# Minibinder variants against a single-stranded DNA-binding protein

The target is the single-stranded DNA-binding protein of Thermoanaerobacterium, possibly just one domain of it.

Target sequence: MLNKVILIGRLTKDPVEHNTQSGHKAVRFTLAVDRNFKDANGNKQADFISVVAWNQLADFIVKYCKKGKEIAIVGRLQTGSYTGQDGQKRYTTDVVVEDIQLLSDPKGNSDSNKGAKNNAKNSDDDFNFDGFEEINTEGLPF

Starting binder: SNYLAEALQLIENFIPSLPKDVKRSIRYVKVVMKMLRRMARREKNPELKRAYREADKMLKRELKKLEKEDAAN

Every structure and outcome here is a computer prediction, and no binding was measured.

Variant 1. What does p.Arg42Lys/p.Pro46Lys, in the binder's second and third helices, do to the starting design? Result: Predicted binding stays about the same. Arg42 only grazes the target's Glu98, and lysine keeps the positive charge while grazing the target's Pro141 instead. Position 46 makes no lasting contact with either side chain, so there appears to be little to lose. The starting design remains the current lead.

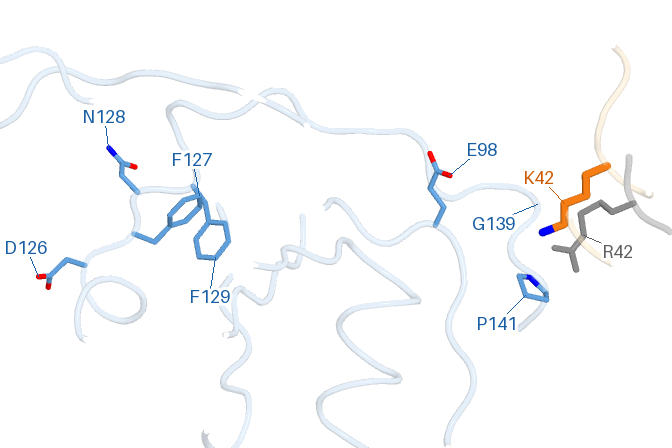
The p.Arg42Lys edit near target Glu98 and Pro141, with the old side chain gray, the new one orange and target residues blue. Only one of the repeated predictions is pictured each time, with dashes for its possible hydrogen bonds; the text counts only contacts that most of the models share.

Variant 2. How does p.Tyr28Gln/p.Lys34Glu, in the second helix, compare? Result: This variant is predicted to bind more weakly and is dropped. Tyr28 lies against the target's Ile8, Glu70 and Leu103 and hydrogen-bonds to Glu70, whereas glutamine keeps only Ile8. Position 34 trades packing on the target's Gln101 for a hydrogen bond, and binder Met35 loses touch with Gln101. Removing the aromatic ring is a plausible cause, but the two edits cannot be separated.

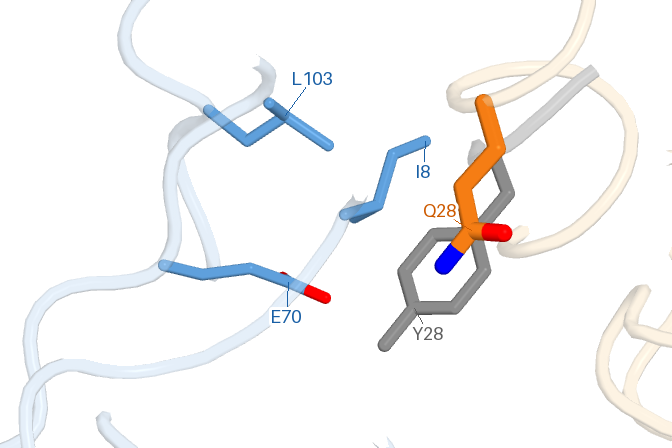
The p.Tyr28Gln edit with target Ile8, Glu70 and Leu103.

Variant 3. What follows from p.Val31Ala, in the second helix? Result: The model shows no real change, and the edit is not kept. Valine touches the target's Gln101 and Leu103, while the smaller alanine reaches only Gln101. Elsewhere, binder Tyr3 adds contacts with target Met1 and Leu2, and binder Tyr52 meets target Lys4. Valine's extra bulk seems dispensable.

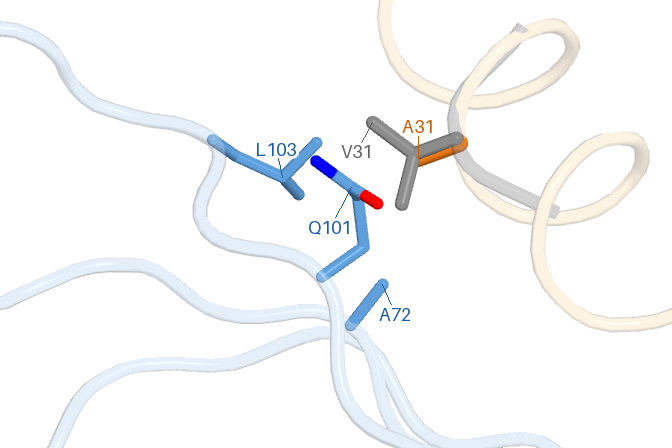
The p.Val31Ala edit with target Ala72, Gln101 and Leu103, the old binder overlaid on the new pose.

Variant 4. How does p.Glu6Phe/p.Leu10Trp, in the first helix, fare? Result: It is predicted to bind about as tightly as the current lead, which stays. Glu6 rests on the target's Met1, while phenylalanine just brushes target Leu2. Tryptophan takes over leucine's contact with target Ile6. Binder Val32 loses Ile6, and binder Tyr3 gains contacts at the target's N-terminus. The larger rings seem to fit without offering a net benefit.

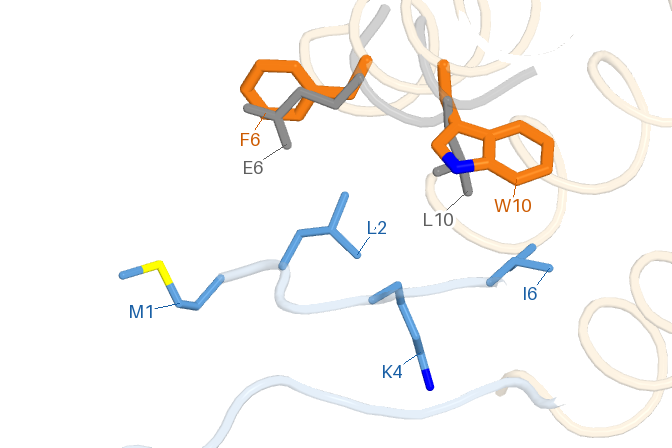
The p.Leu10Trp and p.Glu6Phe edits with target Met1, Leu2, Lys4 and Ile6.

Variant 5. What is the effect of p.Arg41Ala/p.Arg42Lys, late in the second helix? Result: Computed binding hardly moves, so neither edit is kept. Position 41 has no stable target contact before or after, and position 42 gives up only a faint touch on target Glu98. Neither arginine appears to contribute much in this design.

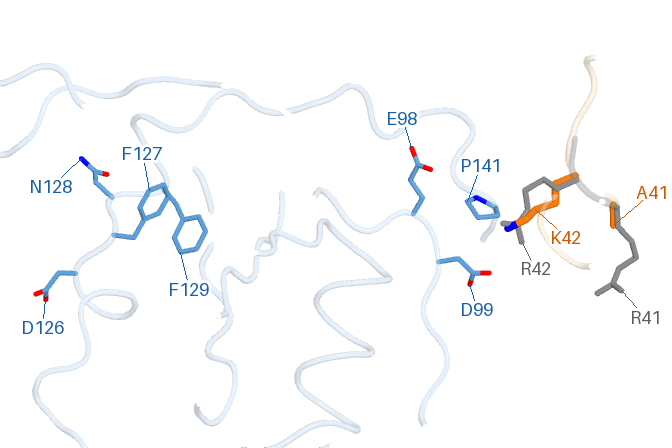
The p.Arg42Lys and p.Arg41Ala edits near target Glu98, Asp99 and Pro141.

Variant 6. What happens with p.Ser17Ala, at the end of the first helix? Result: The prediction is essentially unchanged, as is the current lead. Serine and alanine both skim the target's Asn36, which suggests that the hydroxyl group has no important job at this edge of the interface.

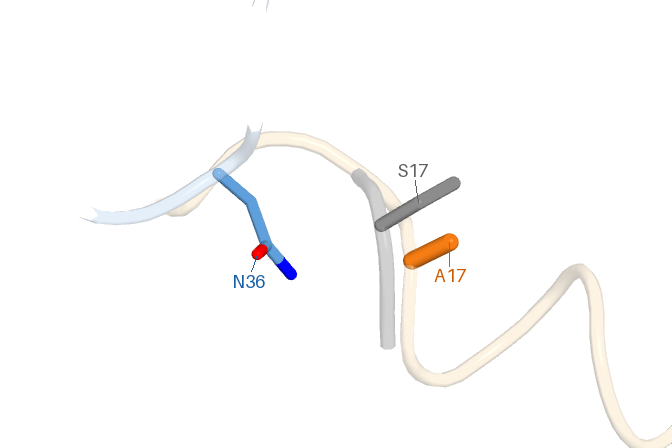
The p.Ser17Ala edit with target Asn36.

Variant 7. How does p.Leu18Phe/p.Leu48Met, in a loop and the third helix, compare? Result: Binding is expected to be much the same, and the variant is set aside. Phenylalanine, like leucine, scarcely reaches the target's Asn36. Methionine preserves the contact of position 48 with target Leu2, a hydrophobic partner that apparently accepts either nonpolar side chain.

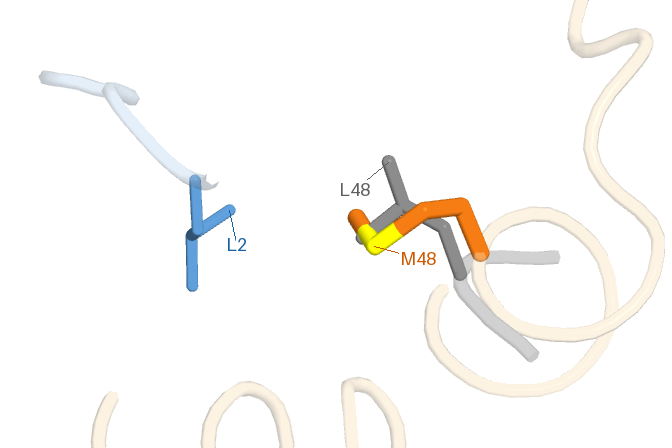
The p.Leu48Met edit with target Leu2.

Variant 8. What does p.Lys20Ile/p.Arg27Gln, in the same loop and the second helix, do? Result: No clear difference is predicted, and the current lead stands. Position 20 stays at the fringe of target Asn36. Glutamine loses Arg27's salt bridge to target Glu70 and its contact with target Pro106, but still lies on Leu103 and hydrogen-bonds to the Ser104 backbone. That salt bridge therefore looks optional.

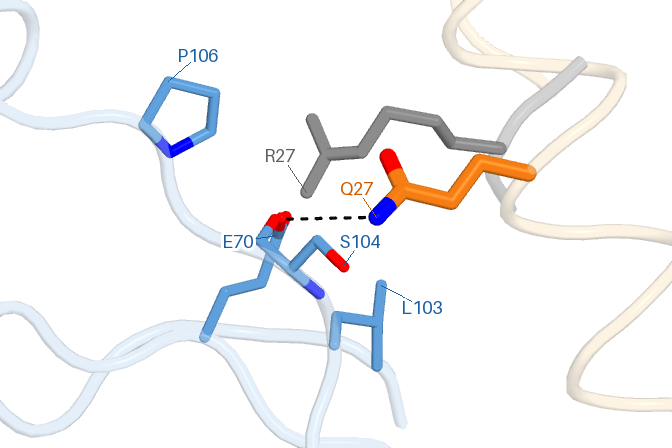
The p.Arg27Gln edit with target Glu70, Leu103, Ser104 and Pro106.

Variant 9. What follows from p.Val31Ala/p.Met35Ile, in the second helix? Result: The variant is predicted to bind far more tightly and becomes the current lead, with both edits carried forward. Ala31 touches target Gln101 and Leu103, as valine does. Ile35 covers the same target strand residues as methionine: Ala72, Ile73, Val74, Asp99, Ile100 and Gln101. Binder Arg42 gains a hydrogen bond to the target's Glu98 backbone, and binder Tyr3 gains target Leu2.

Since p.Val31Ala alone is neutral, the gain probably comes from isoleucine, alone or together with Ala31. Its stiffer, branched side chain may fit this largely nonpolar patch better, though its unchanged partners do not explain so large an effect.

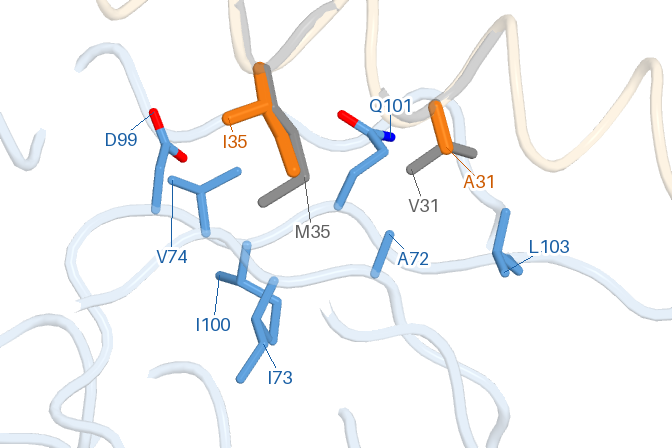
The p.Met35Ile and p.Val31Ala edits with target Ala72, Val74, Gln101 and Leu103, the old binder overlaid on the new pose.

Variant 10. How does p.Tyr3Ala, at the start of the first helix, fare? Result: The binder is now predicted to bind more weakly, so tyrosine stays. Its ring lies against the target's Met1 and Leu2, and alanine holds neither. Binder Glu6 also loses its hydrogen bond to the Leu2 backbone. A large side chain here likely helps to secure the target's hydrophobic N-terminus.

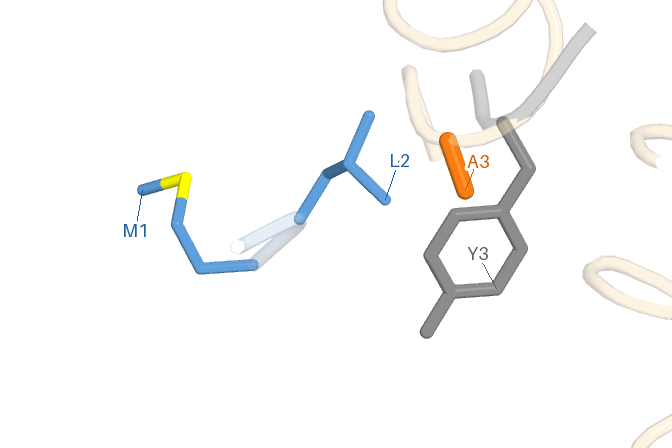
The p.Tyr3Ala edit with target Met1 and Leu2.

Variant 11. What is the effect of p.Lys34Gln, in the second helix? Result: Modelled binding is level with the current lead, and the edit is not adopted. Lysine leans on the target's Gln101, which glutamine only brushes. Neither that contact nor the positive charge seems essential, which lends some support to Tyr28 being the costlier loss in variant 2.

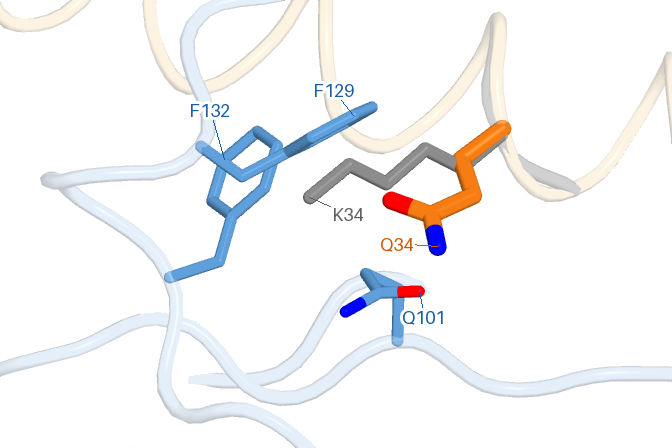
The p.Lys34Gln edit with target Gln101, Phe129 and Phe132, the old binder overlaid on the new pose.

Variant 12. What happens with p.Val32Ala, also in the second helix? Result: This design is predicted to bind far more weakly and is discarded. Valine sits against the target's Ile6, but with alanine the model cannot place the binder reliably, so the new contacts are unknown. Removing two methyl groups may leave a gap in the hydrophobic interface or unsettle the binder's own helix packing.

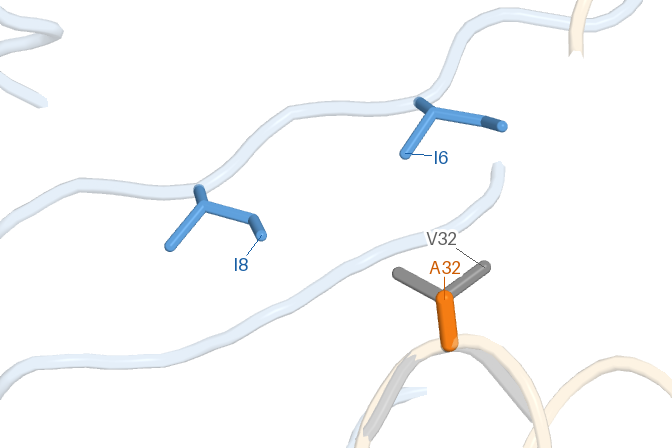
The p.Val32Ala edit with target Ile6 and Ile8, the variant overlaid on the earlier design's pose.

Variant 13. What does p.Leu10Arg, in the first helix, do? Result: Much weaker binding is predicted, and leucine is retained. Arginine gives up the contact with target Ile6 and instead hydrogen-bonds to the backbone of target Lys4. Because tryptophan is tolerated here in variant 4, the trouble is probably charge rather than size: one hydrogen bond seems a poor exchange for nonpolar cover over Ile6.

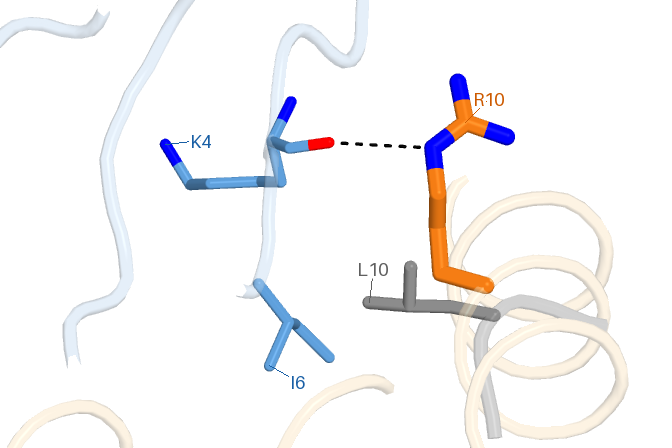
The p.Leu10Arg edit with target Lys4 and Ile6.

Variant 14. How does p.Arg42Thr, late in the second helix, compare? Result: It is predicted to bind more weakly than the current lead, which is kept. Arg42 now forms a salt bridge with target Asp99 as well as its hydrogen bond to the Glu98 backbone. The short, neutral threonine loses both and bonds to the backbone of target Gly139 instead. Lysine's harmlessness in variants 1 and 5 fits with this, since it keeps the charge and those variants predate these contacts.

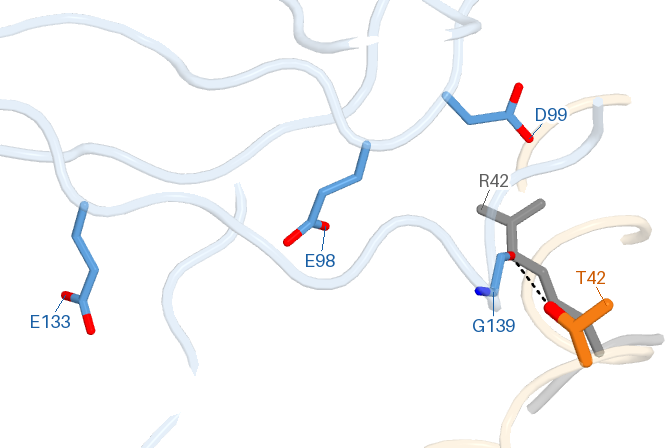
The p.Arg42Thr edit with target Glu98, Asp99, Glu133 and Gly139.

Variant 15. What follows from p.Pro16Ala, near the end of the first helix? Result: With alanine the design is predicted to bind more tightly, and it becomes the current lead. A backbone hydrogen bond from position 16 to target Asn36 fades to a slight touch, while binder Leu10 gains a contact with target Lys4. These changes do not readily explain the gain. Alanine suits helices better than proline does and may let this one settle more favorably.

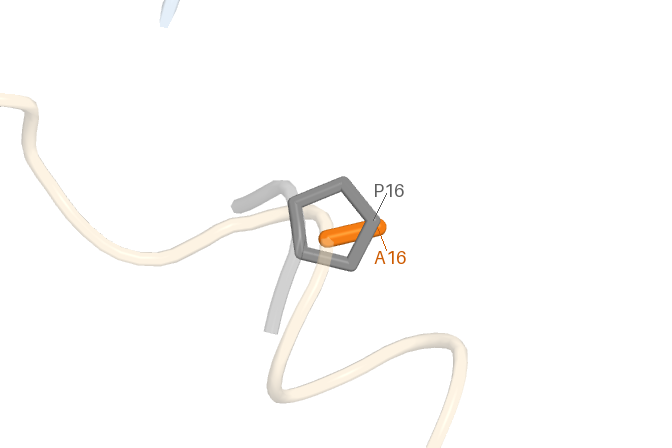
The p.Pro16Ala edit, with no target residue near enough to be drawn.

Variant 16. How does p.Leu18Val/p.Arg42Ala, in the loop and the second helix, fare? Result: The pair is predicted to weaken binding and is not kept. Position 18 has no lasting target contact either way, whereas alanine at 42 loses both the bond to target Glu98 and the salt bridge to Asp99. Variant 14 points to the arginine as the likely cause, though an effect of the loop edit cannot be excluded.

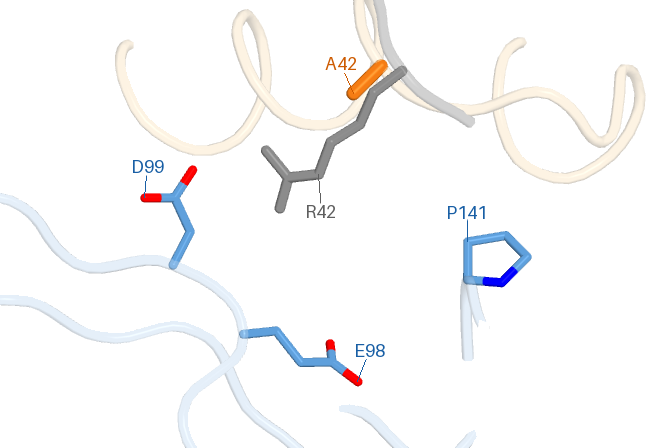
The p.Arg42Ala edit with target Glu98, Asp99 and Pro141.

Variant 17. What happens with p.Phe14Tyr/p.Ile35Val, in the first and second helices? Result: This variant is predicted to bind much more weakly, leaving the current lead in place. Tyrosine keeps phenylalanine's contacts with target Ile6 and Ile8. Valine, one carbon shorter than isoleucine, keeps target Val74, Asp99 and Gln101 but loses Ala72, Ile73 and Ile100. New contacts from binder Arg27 to target Leu103 and binder Tyr52 to target Lys4 do not compensate. An underfilled patch at 35 is a likely reason, but placing a hydroxyl near two isoleucines could also cost something.

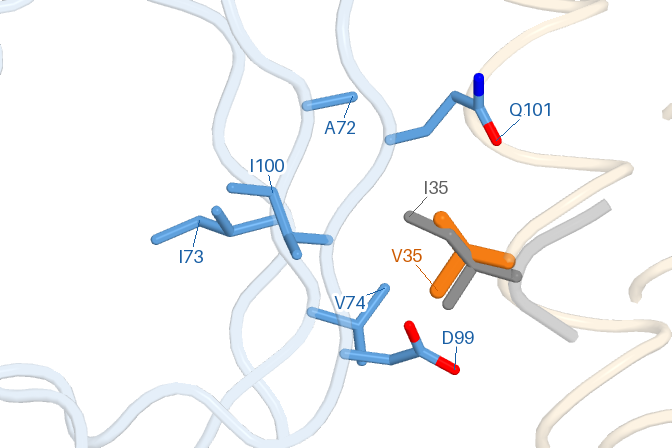
The p.Ile35Val edit with target Ala72, Ile73, Val74, Asp99, Ile100 and Gln101.

The best design overall is variant 15, carrying p.Pro16Ala/p.Val31Ala/p.Met35Ile. It is predicted to bind far more tightly than the starting binder, and its interface is modelled with confidence.

Final binder: SNYLAEALQLIENFIASLPKDVKRSIRYVKAVMKILRRMARREKNPELKRAYREADKMLKRELKKLEKEDAAN

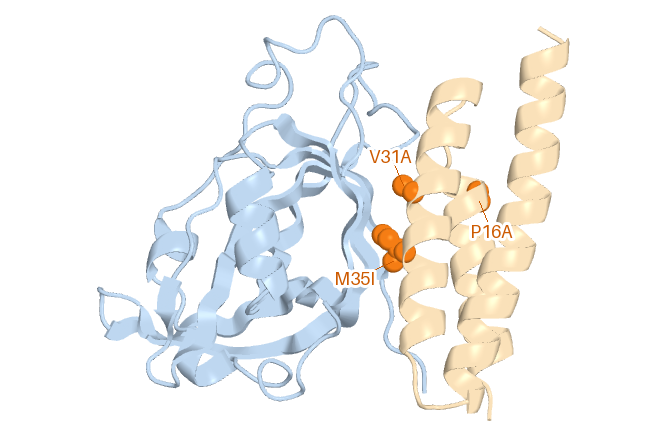
The final complex, with the target pale blue, the binder pale orange and the side chains that differ from the start as orange spheres.

For this target, the predictions favor a binder with a closely fitted hydrophobic face. Isoleucine at 35, with alanine at 31, suits the target strands around Ala72, Val74 and Ile100. Binder Leu10, Phe14 and Val32 cover the target's Ile6, while Phe14 and Tyr28 cover its Ile8. Around this core, the predictions favor tyrosine at 3 against target Met1 and Leu2, tyrosine at 28 beside target Glu70, and a long, positive side chain at 42 for target Asp99. Binder Arg38 also pairs with Asp99, though no variant tests it. Alanine is preferred to proline at 16.

The changes to avoid are arginine at 10, alanine at 3 or 32, and short, neutral side chains at 42. Glutamine at 28 and valine at 35 are also suspect, although each appears only alongside another edit.